# Substitutions in a minibinder against a Streptomyces DUF6221 protein

The target is a DUF6221 family protein from Streptomyces, or possibly one domain of it: MDTLTELASFLHKRLDEQGRDAELFHELTCNRQRGCGCPCRAQLLHDLFILRDIVTHCEERIANERRNGIAWPLQSTLAFQTLKALAAPFELHPDWQDNWYP

Its site is mostly helical and mixes nonpolar and polar side chains. An 84-residue minibinder meets it chiefly through helices 2 and 4, starting from this sequence: DDEEESKSSRELAEEFKEVFEELMDGDNFSPEDLEKLEKKAKKVKKAMKKEEKKSPHSPPLSFFLKEMPRLLEFYIEHLEKELQ

The predicted pose of the binder on its target:
């Protein structure tokens, strides 16, 4: 498994966990069930959507370079650095790999 | 002297994403295009540093705001090299 696949998988899992933790926290502290329009829940889910979209975009750029050749070498380098920056907050997670440091 | 009002962390994440997408999806950048993108990245970086100094944000975004100014510095450095 190459670095892109491992790092992207790690990030998707961590962001999935953040989403589930946010839903659980809301269920335990809000007097409404799922589907609540609580602003803090909506904000957290929107923030996670933005982060997921960035991760997916980086994956697409790196994968496109691998299939179709380099259109701009800077873009794939920036995409990897972006993934590493997004992963850095999770450096204490047991599945972290030291070669992901920026 | 503040050039614009304080922005929410959500607004800043969206602005970062715009810079990111312009950079990642750009093709055949002219020097003018690189200059415009560099200026936009510098504005977003400045705004993110201001927002980071405020109260804590949601966990996903608070980490984002702490790391993204360094990432924007990296983008700016590479844009400046391309402008040489």
């Amino acid at each position: 498994m190459d670095t892109l696949t491992e790092l992207a998988s790690f990030l998707h899992k961590r962001l999935d966990e953040q989403g589930r933790d946010a839903e659980l926290f809301h269920e335990l502290t809000c007097n409404r069930q799922r589907g609540c329009g609580c602003p803090c829940r909506a904000q957290l889910l929107h923030d996670l959507f933005i982060l997921r979209d960035i991760v997916t975009h980086c994956e697409e750029r790196i994968a496109n370079e691998r299939r179709n050749g380099i259109a701009w070498p800077l873009q794939s380098t920036l995409a990897f650095q972006t993934l590493k920056a997004l992963a850095a907050p999770f450096e204490l997670h047991p599945d972290w790999q030291d070669n992901w440091y920026p | 002297d503040d050039e614009e009002e304080s922005k929410s962390s959500r607004e800043l994440a969206e602005e970062f994403k715009e810079v990111f997408e312009e950079l990642m999806d750009g093709d055949n950048f002219s020097p003018e295009d690189l200059e415009k993108l560099e200026k936009k990245a510098k504005k977003v970086k400045k705004a993110m540093k201001k927002e980071e100094k405020k109260s804590p944000h949601s966990p996903p975004l608070s980490f984002f705001l702490k790391e993204m100014p360094r990432l924007l510095e990296f983008y700016i450095e590479h844009l400046e090299k391309e402008l040489q």

Nothing here is measured; all structures and effects on binding are computed. Substitutions are in the binder, and each variant builds on the best design so far, replacing it only if superior.

## F64L/F74S/Y75L

Problem: What if helix 4 gives up three aromatic rings?

Solution: Predicted binding is reduced. Leu64 keeps target Leu51 but loses Ile54 and Leu86, Ser74 leaves target Leu78, and Leu75 lacks the hydroxyl to bond with target Thr82. Smaller side chains probably cover this surface poorly.

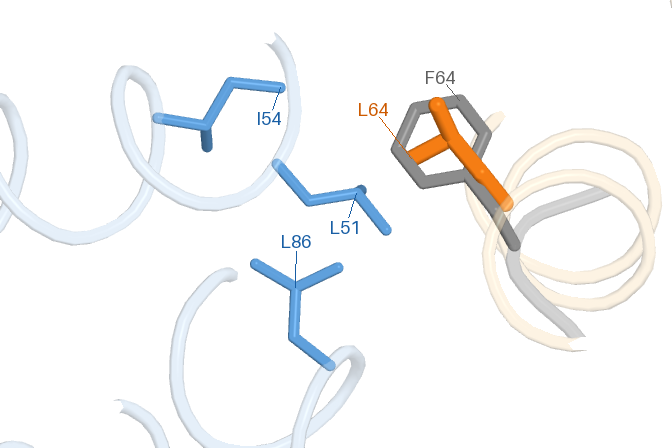
F64L (old side chain gray, new orange) with target Leu51, Ile54 and Leu86 (blue). Here and below, any dashes link polar atoms that lie close in one sampled model; only those that persist from model to model count as bonds in the text.

## L23H/L34F

Problem: How do rings fare in place of leucines in helices 2 and 3?

Solution: The pair is predicted to be neutral. The binder shifts, position 23 trades target Gln75 and Leu78 for Pro73, and Phe34 finds no lasting partner.

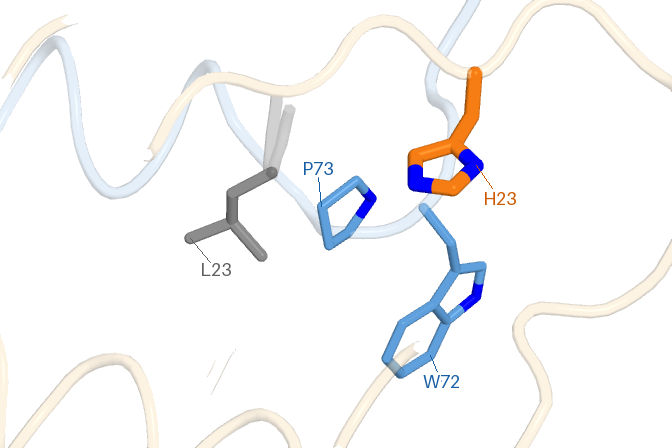
L23H with target Trp72 and Pro73, the old binder overlaid on the new pose.

## F16M/F29Y/E82P

Problem: What follows from replacing two phenylalanines and putting proline in helix 4?

Solution: This is computed to be unfavorable. Position 16 loses target Ile54, while 29 and 82 lose target Trp72. Proline may also disturb its helix.

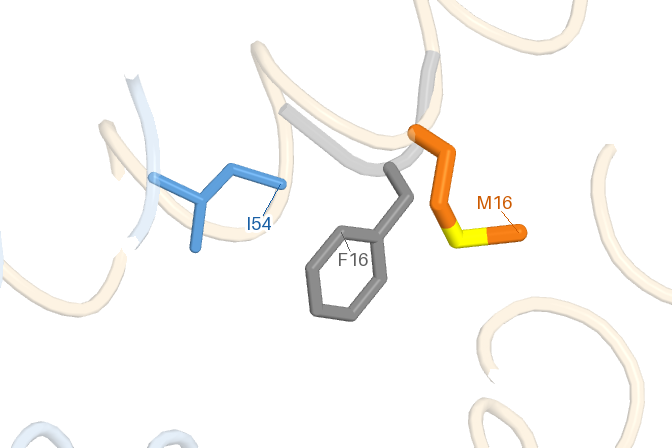
F16M with target Ile54.

## F20H/L61E/F64H

Problem: What if three hydrophobic residues in helices 2 and 4 turn polar?

Solution: Predicted binding is improved, and all three substitutions carry forward. His20 still lies against target Ile54 and His57, and adds a hydrogen bond to the latter that phenylalanine cannot make. His64 leaves the nonpolar patch for target Asp47, which position 61 releases. The binder also shifts, so no single substitution can be credited.

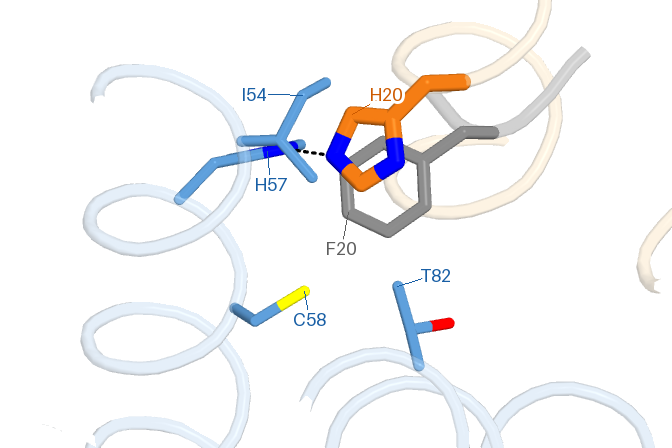
F20H with target Ile54, His57 and Cys58.

## E21Y/L71A

Problem: How does a ring in helix 2 combine with a smaller residue in helix 4?

Solution: The variant is superior by the score and becomes the best design so far. Glu21 only grazes target His57, whereas Tyr21 rests on it and hydrogen-bonds to target Asp53, plausibly suiting that acid better than another negative charge. Ala71 retains target Leu86, and binder Asp25 gains a salt bridge to target Arg61.

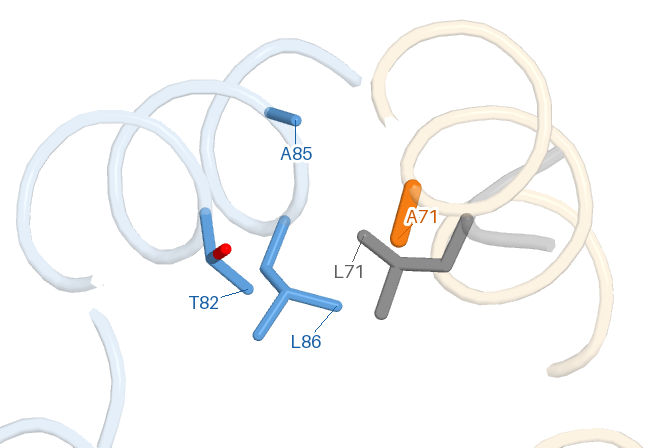
L71A with target Thr82, Ala85 and Leu86.

## R10M/K17M/S58I

Problem: What if two basic residues in helix 2 and a loop serine become nonpolar?

Solution: Predicted binding is essentially unchanged. Met10 adds target Ala42 and Gln43 to its His46 contact, Met17 keeps target Ile50, and Ile58 merely brushes target Cys40.

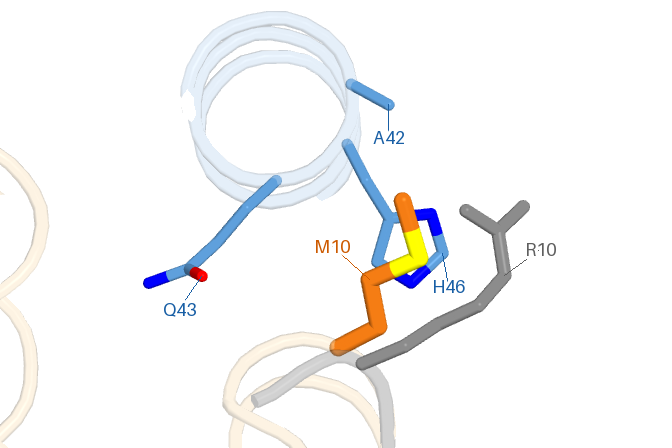
R10M with target Ala42, Gln43 and His46.

## R10M/E14S/K17M

Problem: What does removing three charges from helix 2 do?

Solution: It is predicted to be deleterious. Met10 and Ser14 keep target His46 and Met17 keeps target Ile50, which explains little. Binder Phe16 parting from target Leu51 may contribute.

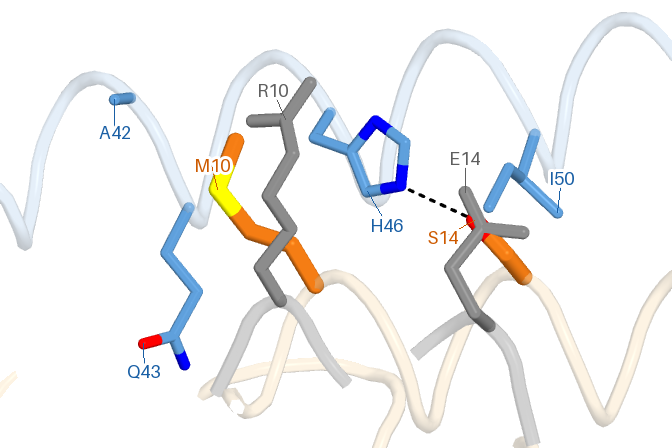
R10M/E14S with target Gln43, His46 and Ile50.

## R10M/H78D

Problem: What if Met10 comes with an aspartate in helix 4?

Solution: Predicted binding is greatly reduced. Asp78 keeps target Leu78 and adds Leu74, likely poor surroundings for a charge. Met10 makes the same contacts as in the neutral R10M/K17M/S58I, casting suspicion on Asp78 without isolating it.

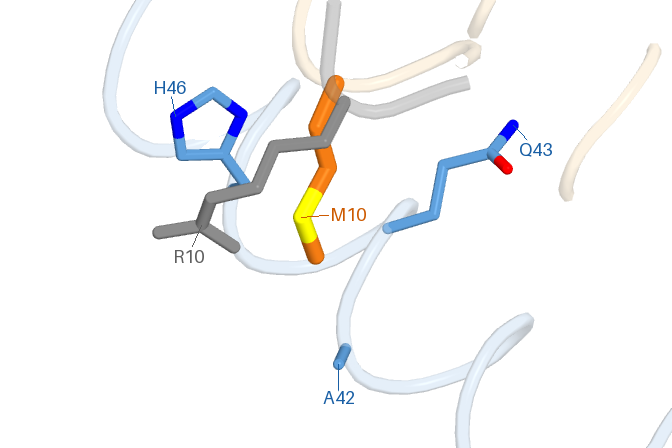
R10M with target Ala42, Gln43 and His46.

## K17M/E73G

Problem: How does Met17 fare alongside a glycine in helix 4?

Solution: The pair is computed to be strongly unfavorable. Met17 adds target Ile54, and neither residue at 73 holds the target, so their contacts offer no explanation. Glycine may destabilize the helix.

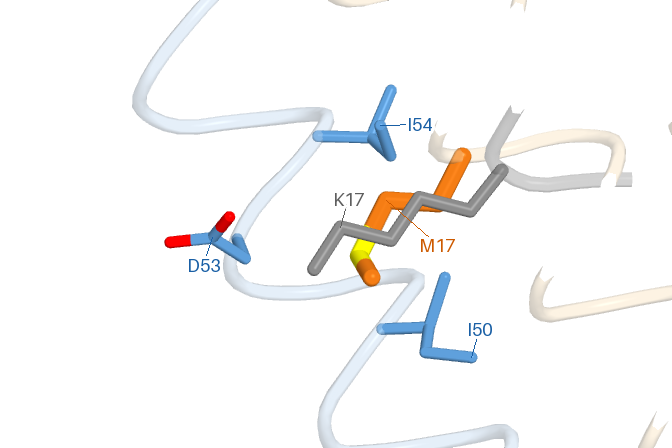
K17M with target Ile50, Asp53 and Ile54.

## F63M/P69I

Problem: What comes of replacing a phenylalanine and a proline in helix 4?

Solution: The change is predicted to be neutral. Met63 reaches target Pro89 and Phe90, while position 69 stays unengaged. Losses elsewhere, including binder Met68 leaving target Ile50, may offset the gain.

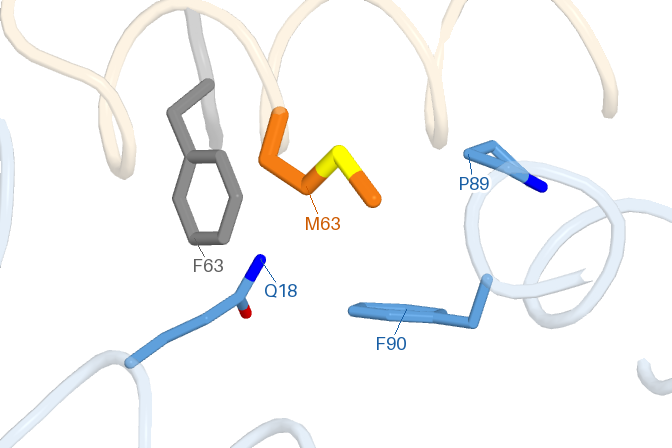
F63M with target Gln18, Pro89 and Phe90.

## R10S/H64F

Problem: What if position 10 shrinks and 64 returns to phenylalanine?

Solution: The variant is far inferior by the score. Phe64 exchanges target Gln18 and Leu44 for Leu48 and Leu51, and Ser10 bonds to target Asp47. The accompanying shift, which separates binder Met24 from target Arg61, may outweigh these new contacts.

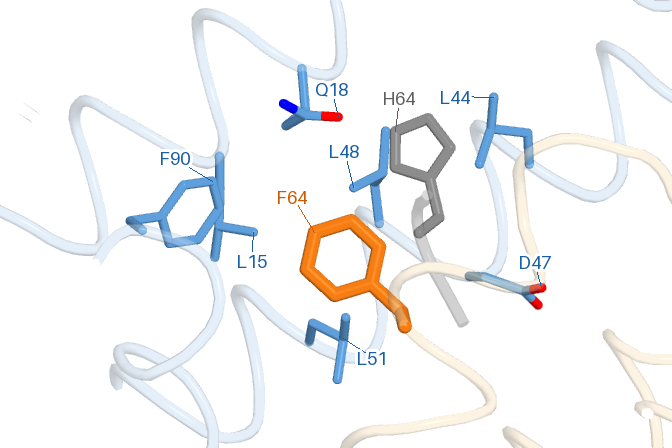
H64F with target Gln18, Leu44, Leu48 and Leu51.

## R10M/A13K/E14S

Problem: How does helix 2 take a lysine between Met10 and Ser14?

Solution: Predicted binding is sharply reduced. Ala13 only skims the target; Lys13 forms a salt bridge with target Asp47, but binder Phe16 loses target Ile50 and Leu51. The longer side chain may wedge the helices apart.

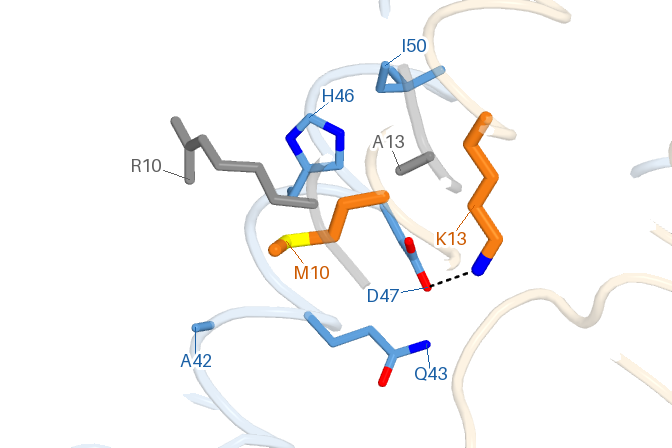
R10M/A13K with target Gln43, His46 and Asp47.

## A13K/S58I/H78D

Problem: What about Lys13 with Ile58 and Asp78?

Solution: This is predicted to be highly deleterious. Lys13 again pairs with target Asp47, Ile58 stays free, and Asp78 meets target Leu74 and Leu78. Crowding and a charge among leucines could both contribute.

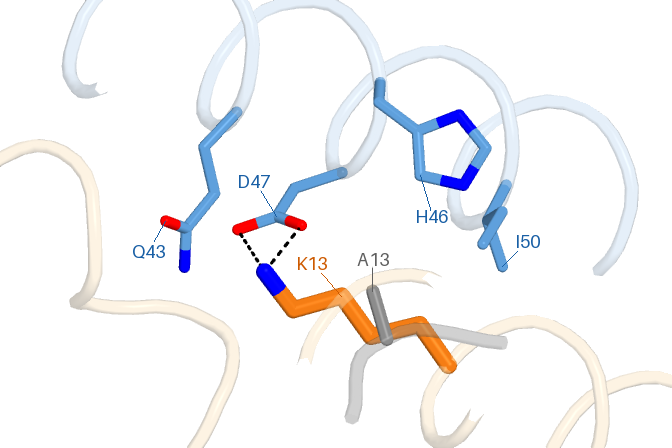
A13K with target His46, Asp47 and Ile50.

## E14K/H20K/Y75F

Problem: What if helix 2 gains two lysines and position 75 drops its hydroxyl?

Solution: Predicted binding is much reduced. Lys14 loses the hydrogen bond to target His46, and Lys20 abandons target Ile54 and His57 for a salt bridge with Asp53, apparently a poor exchange. Phe75 stays on target Thr82.

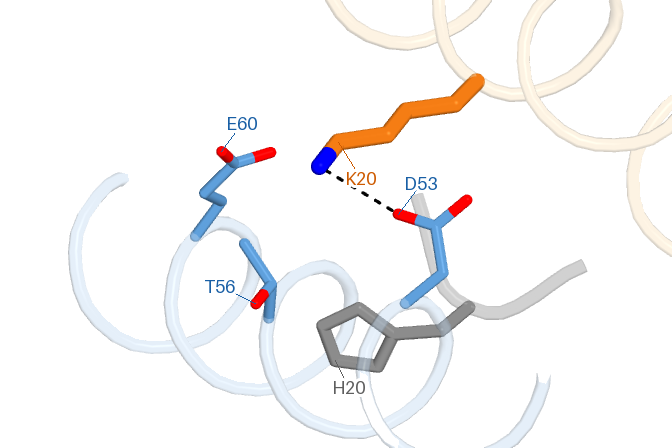
H20K with target Asp53, Thr56 and Glu60, the old binder overlaid on the new pose.

## R10L/F16I/Y21H

Problem: How do two branched side chains and a histidine suit helix 2?

Solution: They are computed to be very unfavorable. Leu10 keeps target His46, and His21 bonds to target Asp53 and His57. However, Ile16 loses target Ile50, Leu51 and Ile54, suggesting that the phenylalanine's reach matters.

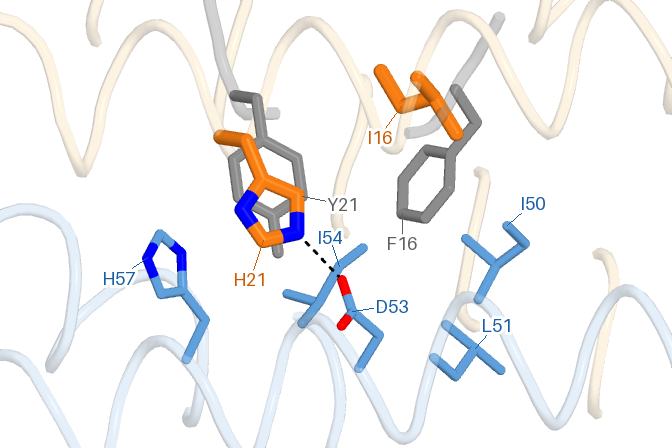
F16I/Y21H with target Ile50, Leu51, Asp53, Ile54 and His57.

## K17R/Y75L

Problem: What happens with arginine at 17 and leucine at 75?

Solution: By the score, the result is markedly inferior. Arg17 adds target Ile54 and a salt bridge to Asp53, but Leu75 scarcely reaches target Thr82. Binder Phe16 also loses packing as the binder shifts, perhaps compounding the cost.

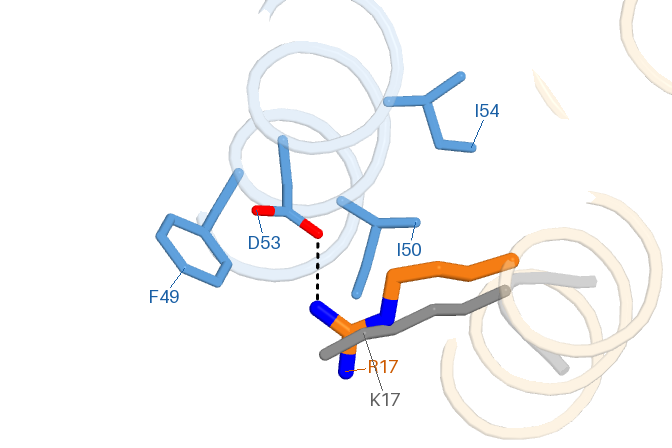
K17R with target Ile50, Asp53 and Ile54.

## A13K/E14F/K17R

Problem: What if three helix 2 residues grow larger?

Solution: This is predicted to be strongly deleterious. Lys13 and Arg17 form salt bridges with target Asp47 and Asp53, but Phe14 touches target His46 without the former hydrogen bond. That loss, or bulk at 13, may be responsible.

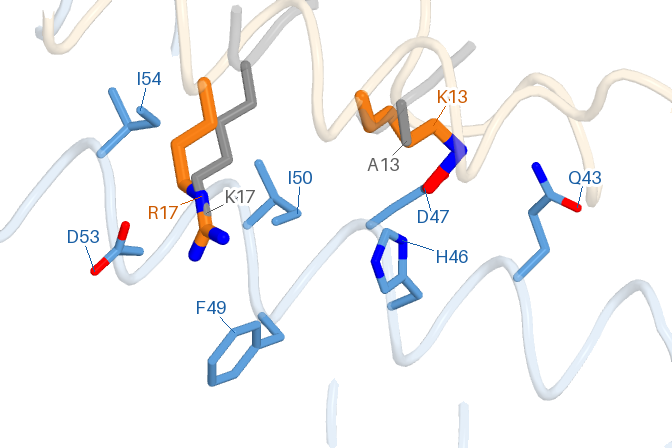
A13K/K17R with target Asp47, Ile50, Asp53 and Ile54.

## P60A/F63R

Problem: How do alanine and arginine fare early in helix 4?

Solution: Predicted binding is greatly reduced. Ala60 loses a faint contact with target Phe25, while Arg63 settles against target Gln18. Losses elsewhere may matter more: binder Phe16 leaves target Ile50 and Leu51, and binder Lys66 leaves target Pro89.

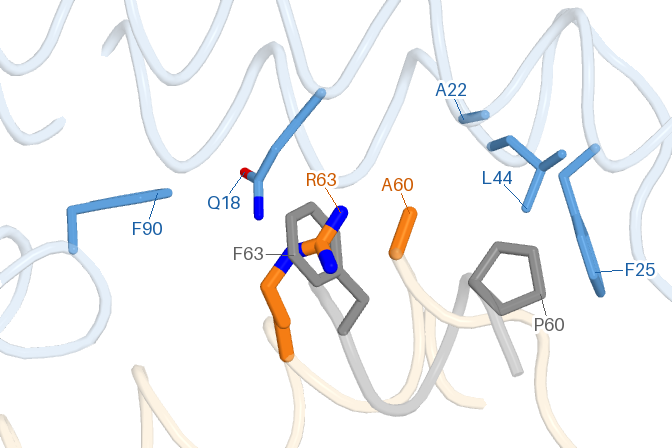
P60A/F63R with target Gln18, Phe25 and Phe90.

## A13Q/E61K/K66M

Problem: What if glutamine at 13 accompanies two charge changes in helix 4?

Solution: The combination is computed to be highly unfavorable. Gln13 bonds to target Asp47, but Lys61 loosens from target Leu44 and Met66 loses target Pro89. Binder Glu67 also loses its hydrogen bond to target Gln18, leaving several possible causes.

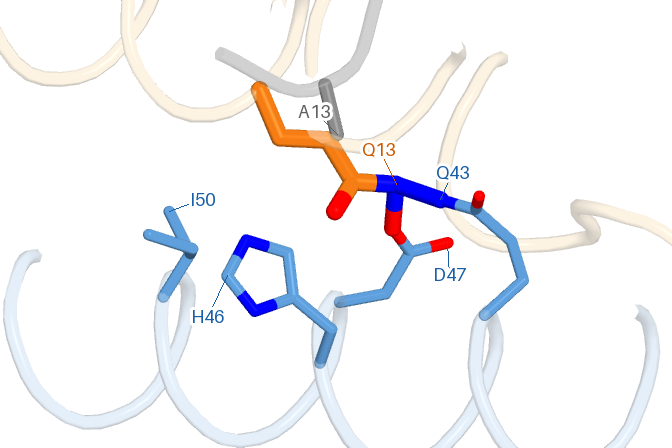
A13Q with target His46, Asp47 and Ile50.

## What this target wants from a binder

The best design overall carries F20H/E21Y/L61E/F64H/L71A, and its predicted binding is far improved over the start, with a confidently modelled interface: DDEEESKSSRELAEEFKEVHYELMDGDNFSPEDLEKLEKKAKKVKKAMKKEEKKSPHSPPESFHLKEMPRALEFYIEHLEKELQ

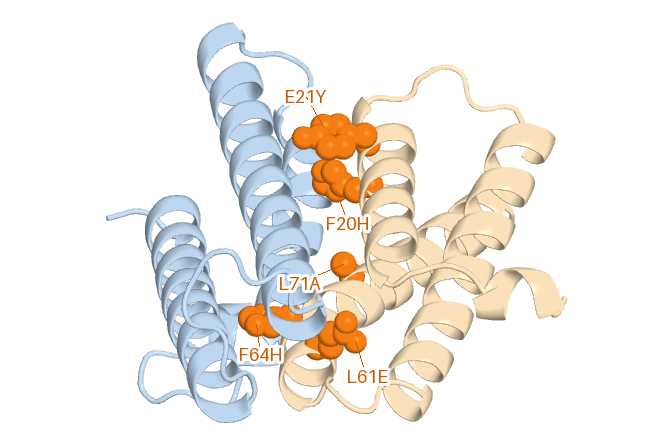
The final complex, with the target pale blue, the binder pale orange and substituted side chains as orange spheres.

The predictions favor a nonpolar center edged with hydrogen bonds. On binder helix 2, aromatic Phe16 covers target Ile50, Leu51 and Ile54, and flexible Met24 reaches target Leu78 and Ala79. The polar rings His20 and Tyr21 bond to target His57 and Asp53, while acidic Glu14 and Asp25 engage target His46 and Arg61.

On binder helix 4, they favor polar Glu61 and His64 near target Leu44, Glu67 bonding to target Gln18, small Ala71 against target Leu86, and aromatic Phe74 and Tyr75 over target Thr82.

They disfavor variants that enlarge binder Ala13, remove the rings at 16 or 75, or place aspartate at 78 or glycine at 73. New salt bridges to target Asp47 or Asp53 do not rescue such variants. Because substitutions always come in groups, each single-position preference remains an inference.